Q: The target is the SMI1-KNR4 cell-wall protein: MEDVIQYILETNGPDETPPELPDEQLLARIEKEHGIQLPAGLREFLLCVGDVERGRLEPVTVTDEDRHTYLPELMEIAWDQGVPRDLIVLCEDEGDFYLVGPDGAVVLWRCIGEGGLTEDRWESVWDWARDEWLRL

The starting binder is a nanobody, numbered sequentially along its chain: QVQLVQSGGGLVQAGGSLRLSCAASVRDLRILLWGWYRQAPGKQRELVADIIPAGYTFYADSGKGRFTISRDNAKNTVYLQMNRLKPEDTAVYYCHAIFLGGRPGEAWGQGTQVTVSS

In silico complex, binder last:
């Protein structure tokens, strides 16, 4: 029975080590080099749990540019889709984006259908983390 | 298997206070979310409060202003301080944790009865 082996491979994923936790110096360098301004809530999120890989939703990371979650690369993809530059990617989900605005709230950008922002809103990154990311 | 062990419930008169405790059985867990839930007879389990890594807390309206969630990371323990208790707070209270320990997981405590008499 190979199902147990396949389950183990799927739960470990292709990255055998978790990403590292960033520090303030790295975040400041990311902001300068990529022309972004991290909202305070997203900055706190990255500093506290920016090394966590868990669940179906995979929030952005900043410590390994080869990951599919790498924030600067996801920002370039989002900008190419027309996302305003003051909205910062928190999480990509099958082409859609959870974005953090300057007020710290999280909104959802859909790329399918008419595209653009939906009416979905979470008042903070941590409200989103509780309700969407950590939802079990 | 991770177990959450609860203590601190009991019988109290309206207006009184109780402090619930819940400890994780292993020390090498990284807790991403602690929560307290309650279930009164014949009702669905409902969230009372939760707390996440940065200390950010949430309180359901039923306990807001009266209940305080806190944690002690060194002991892998979460607390619920319940003040000015009302008869409608009578329920079985459950702690809940979402954690990492090699793999993502969650666990529930065994439940503790809180009874508030008028």
């Amino acid at each position: 029975m190979e199902d147990v082996i396949q389950y183990i491979l799927e739960t470990n994923g292709p990255d055998e080590t978790p990403p590292e936790l960033p520090d303030e110096q790295l975040l400041a360098r990311i902001e300068k080099e990529h022309g972004i301004q991290l909202p305070a809530g997203l900055r706190e999120f990255l500093l506290c749990v920016g090394d966590v890989e868990r669940g179906r939703l995979e929030p952005v990371t900043v410590t390994d540019e080869d990951r599919h979650t790498y924030l600067p690369e996801l920002m370039e993809i989002a900008w190419d889709q027309g996302v305003p530059r003051d909205l910062i990617v928190l999480c990509e989900d099958e082409g859609d984006f959870y974005l953090v605005g300057p007020d710290g709230a999280v909104v959802l950008w859909r790329c399918i259908g008419e595209g653009g922002l939906t009416e979905d809103r979470w008042e903070s990154v941590w409200d989103w983390a509780r309700d969407e990311w950590l939802r079990l | 298997q991770v177990q959450l062990v609860q203590s601190g419930g009991g019988l109290v008169q309206a207006g009184g206070s109780l402090r619930l405790s819940c400890a994780a059985s292993v020390r090498d867990l990284r807790i991403l979310l602690w929560g307290w839930y309650r279930q009164a007879p014949g009702k669905q389990r409902e969230l009372v409060a939760d707390i996440i890594p940065a200390g950010y807390t949430f309180y359901a309206d039923s306990g807001k202003g009266r209940f305080t969630i806190s944690r002690d990371n060194a002991k892998n323990t979460v607390y619920l301080q319940m003040n000015r208790l009302k008869p409608e707070d009578t329920a079985v209270y459950y702690c809940h944790a979402i954690f990492l320990g090699g793999r993502p997981g969650e666990a529930w405590g065994q439940g503790t009865q809180v009874t508030v008499s008028s």

A: All structures and binding effects discussed here are computed, not measured.

Q: What happens when binder Leu32 goes to Pro and Tyr56 to Ser?

A: Predicted affinity is much lower. In the starting design, our baseline, Leu32 in CDR1 rests against target Val52 and Leu134, and Tyr56 in CDR2 against target Trp126. The variant cannot be placed reliably, so lost hydrophobic contact is only a plausible cause.

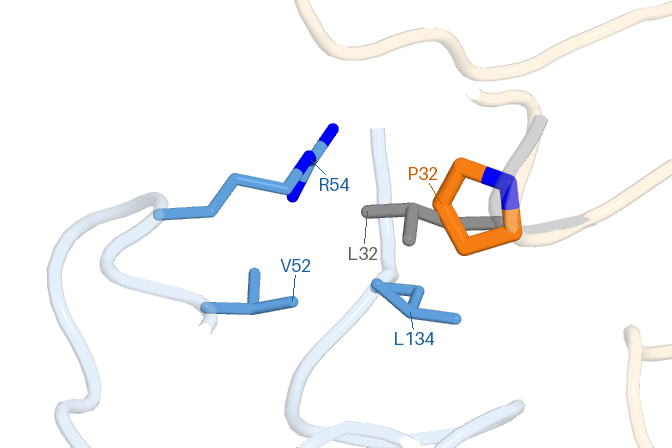
Leu32 to Pro near target Val52 and Leu134, with the old side chain gray, the new one orange and target residues blue. Here and below, any dashes link polar atoms that lie close in one sampled model; some don't hold up in repeat predictions, and the text doesn't count them.

Q: What about Arg30 to Gln, Leu32 to Lys and Phe58 to Gly?

A: This is a poorer predicted binder, with an uncertain binding mode. Baseline Arg30 forms a salt bridge with target Asp51 and a hydrogen bond to the backbone of target Cys48, while Phe58 lies against target Arg130. The changes remove Arg30's charge and Phe58's ring, and put a charge where Leu32 meets a nonpolar patch. Any could contribute.

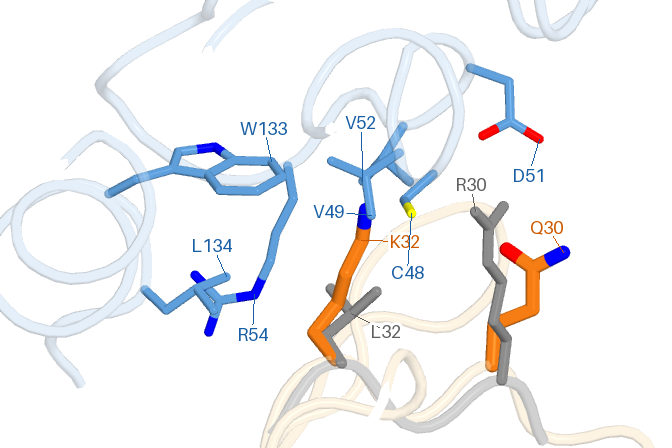
Leu32 to Lys and Arg30 to Gln, overlaid on the baseline pose near target Cys48, Asp51, Val52 and Leu134.

Q: And Arg30 to Lys, Ile52 to Met and Ala54 to Leu?

A: These are computed to be strongly unfavorable. Baseline Ile52 contacts target Trp126, and Ala54 contacts target Glu44. Lysine keeps the charge but may not reproduce arginine's hydrogen bonding, though there is no dependable structure to check.

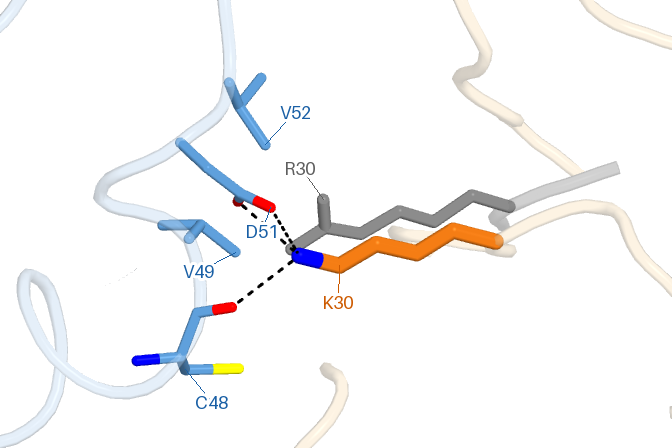
Arg30 to Lys beside target Cys48 and Asp51.

Q: How do Ala54 to Gly and Phe58 to Asn fare?

A: Predicted affinity is lower. The variant's placement is unresolved, but smaller side chains could give up packing against target Glu44 and Arg130.

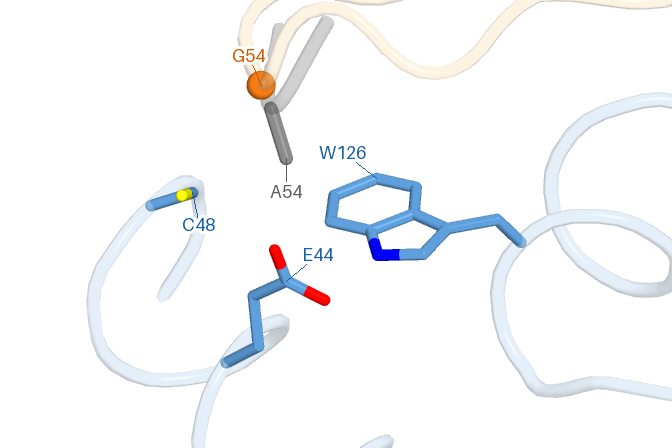
Ala54 to Gly, overlaid on the baseline pose near target Glu44, Cys48 and Trp126.

Q: What of Asp50 to Gly, Ile52 to Tyr and Arg103 to Tyr?

A: They make a far poorer predicted binder, with no clear docking position. Asp50's salt bridge to target Arg130 becomes impossible, and tyrosine at 52 may crowd target Trp126. Arg103's contact with target Tyr7 could also suffer.

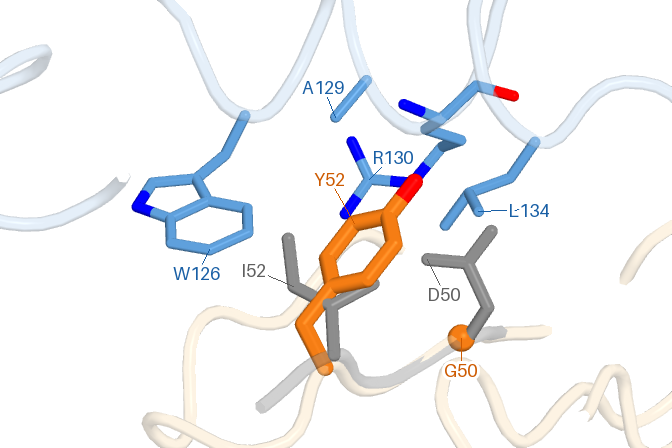
Ile52 to Tyr and Asp50 to Gly, overlaid on the baseline pose near target Trp126 and Arg130.

Q: And Ile52 to Leu, Leu100 to Asn and Arg103 to Thr?

A: Predicted affinity is higher, and this becomes the baseline. Leu52 keeps the contact with target Trp126 and also reaches Arg130, perhaps because it branches farther from the backbone. In CDR3, Asn100 retains target Val52 but leaves Arg54, and Thr103 gives up target Tyr7. Binder Phe99 gains a backbone hydrogen bond to target Arg54. No single change can take the credit.

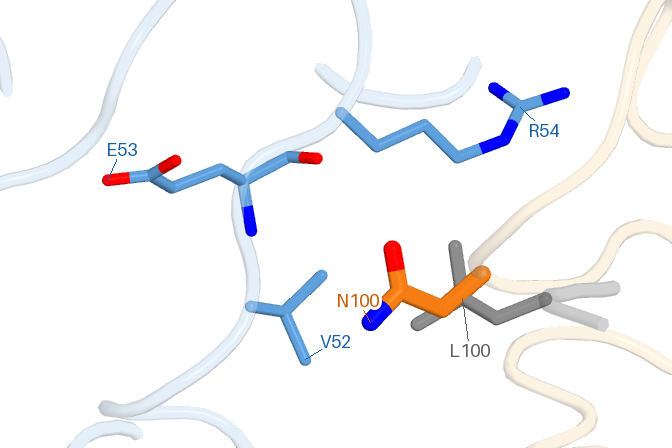
Leu100 to Asn beside target Val52, Glu53 and Arg54.

Q: What do Tyr56 to Arg, Gly101 to Leu and Gly102 to Arg do?

A: Together they are computed to be unfavorable. Arg56 contacts target Trp126, as tyrosine does. Neither glycine has a stable partner; Leu101 adds a backbone hydrogen bond to target Arg54, while Arg102 finds no partner. These contacts do not explain the decline.

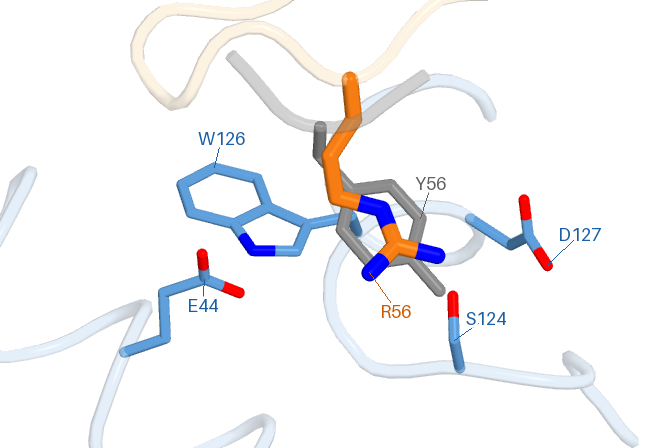
Tyr56 to Arg near target Glu44, Trp126 and Asp127.

Q: How about Arg30 to Glu, Phe58 to Tyr and Gly105 to Ser?

A: Predicted affinity is far lower, and the complex is poorly defined. Glu30 would probably repel target Asp51. Serine may also disturb Gly105's backbone hydrogen bond to target Arg54, and tyrosine adds a hydroxyl to the ring facing target Arg130.

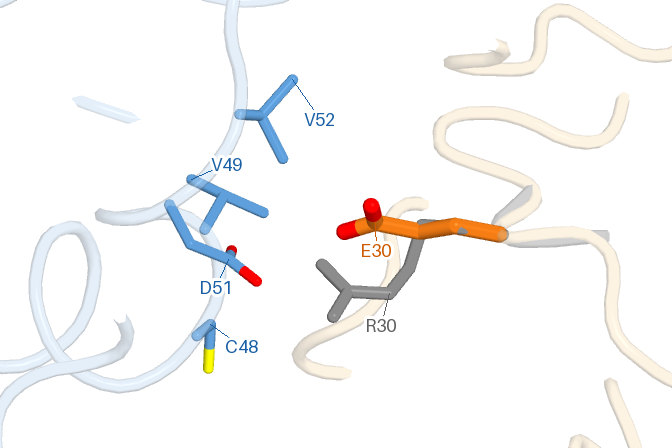
Arg30 to Glu, overlaid on the baseline pose near target Cys48 and Asp51.

Q: And Gly102 to Arg with Pro104 to Ile?

A: Predicted affinity is about the same, so the baseline stays. Ile104 sits against target Arg54 and Gly55, where proline only grazes Arg54, and Arg102 brushes target Glu10 and Arg54. However, binder Ile98, Phe99 and Gly105 lose their interactions with target Arg54, which may cancel the gain.

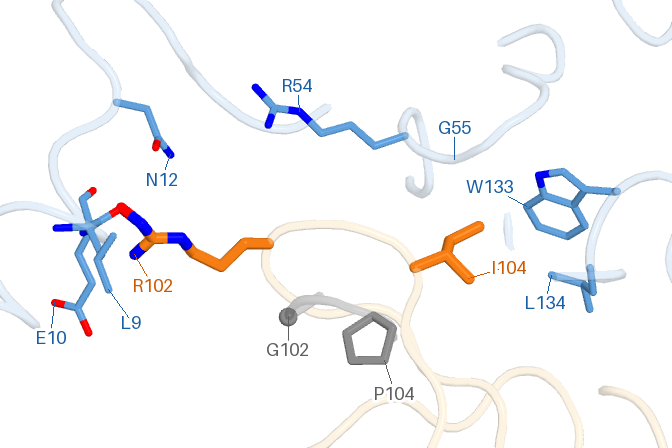
Pro104 to Ile and Gly102 to Arg near target Glu10, Arg54 and Gly55, with the old binder overlaid on the new pose.

Q: What comes of Pro53 to Ile, Ala54 to Ile and Gly102 to Arg?

A: This is a better predicted binder, and all three changes carry forward. Ile53 keeps proline's contact with target Trp126 but loses Val49. Ile54 trades target Glu44 for Cys48 and Trp126, plausibly better company for a nonpolar side chain. Arg102 now forms a salt bridge with target Glu10. Either loop could supply the benefit.

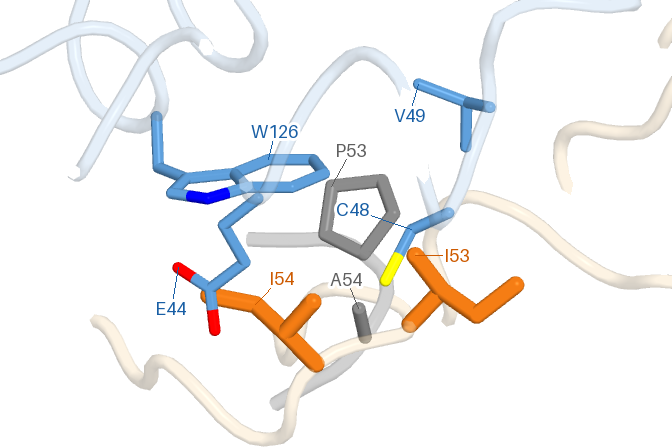
Ala54 to Ile and Pro53 to Ile near target Glu44, Cys48, Val49 and Trp126.

Q: What about Tyr56 to Phe, Phe58 to Leu and Phe99 to Tyr?

A: Predicted affinity is essentially unchanged, and none is kept. Phe56 stays on target Trp126, losing tyrosine's hydrogen bond to target Asp127 but gaining a backbone one to Arg130. Leu58 still meets target Arg130, suggesting that a ring is dispensable there. Either residue at 99 only skims target Arg54.

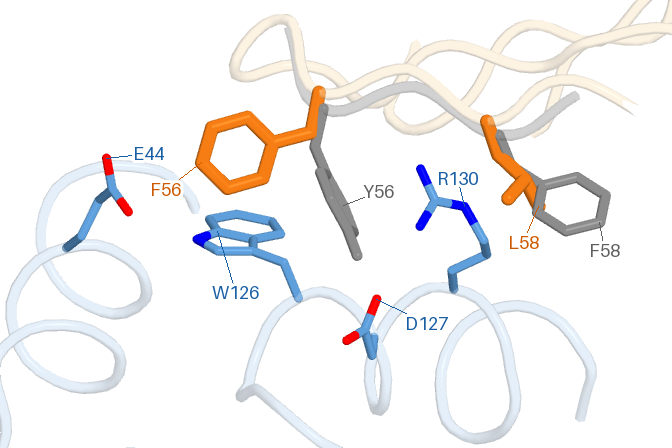
Tyr56 to Phe and Phe58 to Leu beside target Trp126, Asp127 and Arg130.

Q: And Leu52 to Gln with Gly101 to Ile?

A: The pair is computed to be highly unfavorable, with no trustworthy pose. Polar glutamine may fit poorly where Leu52 meets target Trp126 and Arg130. Gly101 only grazes target Tyr7, but a branched residue could constrain its loop.

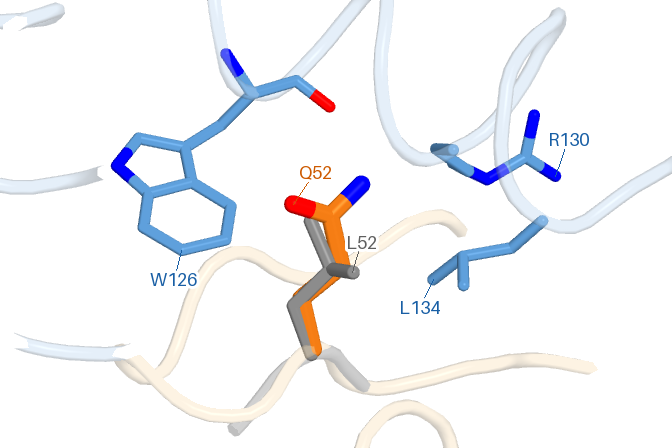
Leu52 to Gln, overlaid on the baseline pose near target Trp126, Arg130 and Leu134.

Q: How do Tyr56 to Arg and Gly101 to Leu fare?

A: Predicted affinity is higher, and both join the baseline. Arg56 replaces tyrosine's packing and hydrogen bond with a salt bridge to target Asp127. Leu101 lightly touches target Arg54. Elsewhere, binder Leu32 gains target Trp133 and Ile98 loses target Arg54. The earlier, poorer variant with these changes lacks only Ile53 and Ile54, so those neighbors may help position Arg56.

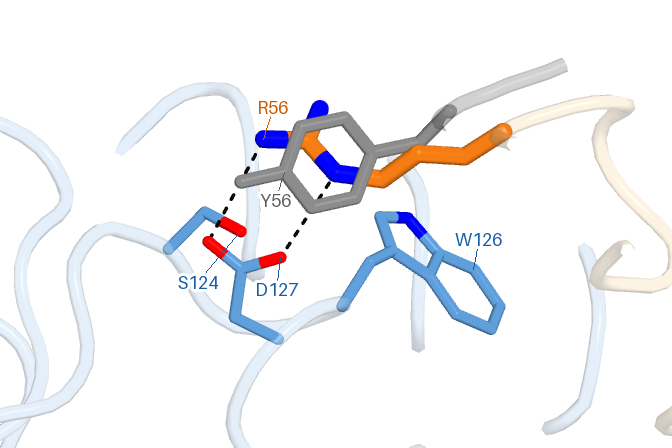
Tyr56 to Arg beside target Ser124, Trp126 and Asp127.

Q: What of Leu52 to Ala and Gly105 to Asp?

A: The result is a much poorer predicted binder whose orientation is uncertain. Alanine is probably too short to span target Trp126 and Arg130, and aspartate may distort the backbone that bonds to target Arg54.

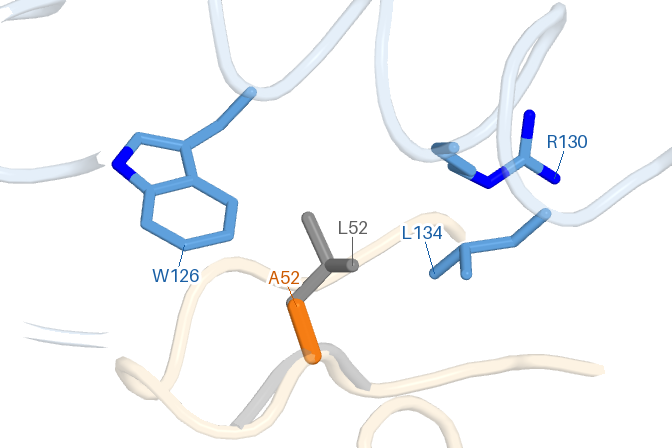
Leu52 to Ala, overlaid on the baseline pose near target Trp126 and Arg130.

Q: And Arg30 to Pro with Phe58 to Tyr?

A: Predicted affinity is much lower. Pro30 loses the links to target Cys48 and Asp51, while Tyr58 still contacts target Arg130. The binder shifts, parting its Leu32, Ile53 and Gly105 from target Trp133, Trp126 and Arg54, respectively. This suggests that Arg30 anchors the pose, although Tyr58 may contribute to the loss.

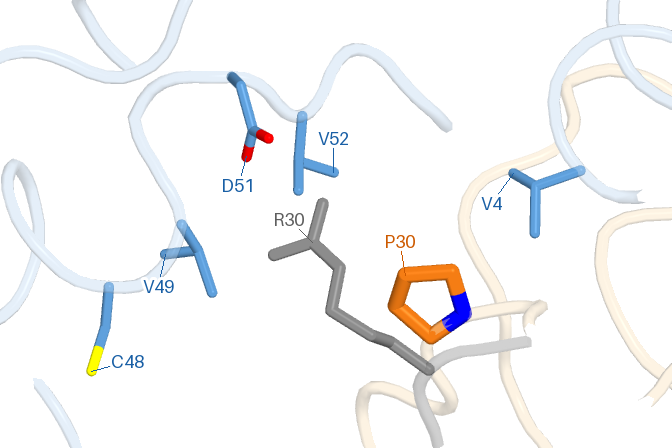
Arg30 to Pro near target Cys48, Asp51 and Val52.

Q: What about Leu33 to Phe and Leu101 to His?

A: They are computed to be strongly unfavorable, and no reliable complex emerges. The two leucines make only glancing contact with target Leu134 and Arg54, respectively, so the contacts leave this drop unexplained.

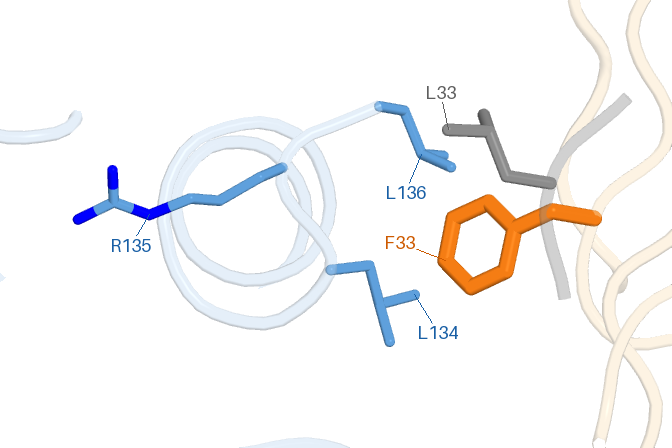
Leu33 to Phe near target Leu134, Arg135 and Leu136.

Q: Which design is best overall?

A: It carries Ile52 to Leu, Pro53 to Ile, Ala54 to Ile, Tyr56 to Arg, Leu100 to Asn, Gly101 to Leu, Gly102 to Arg and Arg103 to Thr. It is a far better predicted binder than the start, with a confidently modelled interface.

Its sequence is: QVQLVQSGGGLVQAGGSLRLSCAASVRDLRILLWGWYRQAPGKQRELVADILIIGRTFYADSGKGRFTISRDNAKNTVYLQMNRLKPEDTAVYYCHAIFNLRTPGEAWGQGTQVTVSS

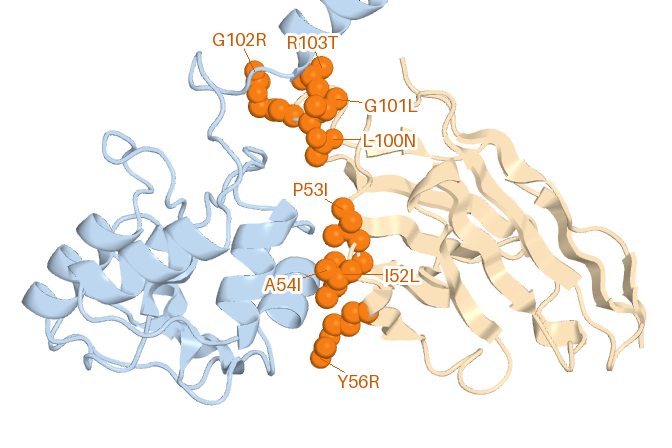
The final complex, with the target pale blue, the binder pale orange and side chains that differ from the start as orange spheres.

Q: What does this target want from a binder?

A: The predictions favor nonpolar packing flanked by complementary charges. Binder Leu52, Ile53 and Ile54 gather around target Trp126, Leu32 covers target Val52, Trp133 and Leu134, and Ile98 also meets Leu134. Binder Arg30, Asp50 and Arg56 pair with target Asp51, Arg130 and Asp127, respectively, with Arg56 favored only alongside Ile53 and Ile54. Phenylalanine, or apparently leucine, suits position 58 against target Arg130. In CDR3, Asn100 contacts target Val52, while Phe99 and Gly105 hold target Arg54 through backbone hydrogen bonds.

The predictions disfavor replacing Arg30, Asp50 or Gly105, putting proline or lysine at 32, and straying from leucine or isoleucine at 52. Because every variant combines changes, these preferences for individual positions remain inferences.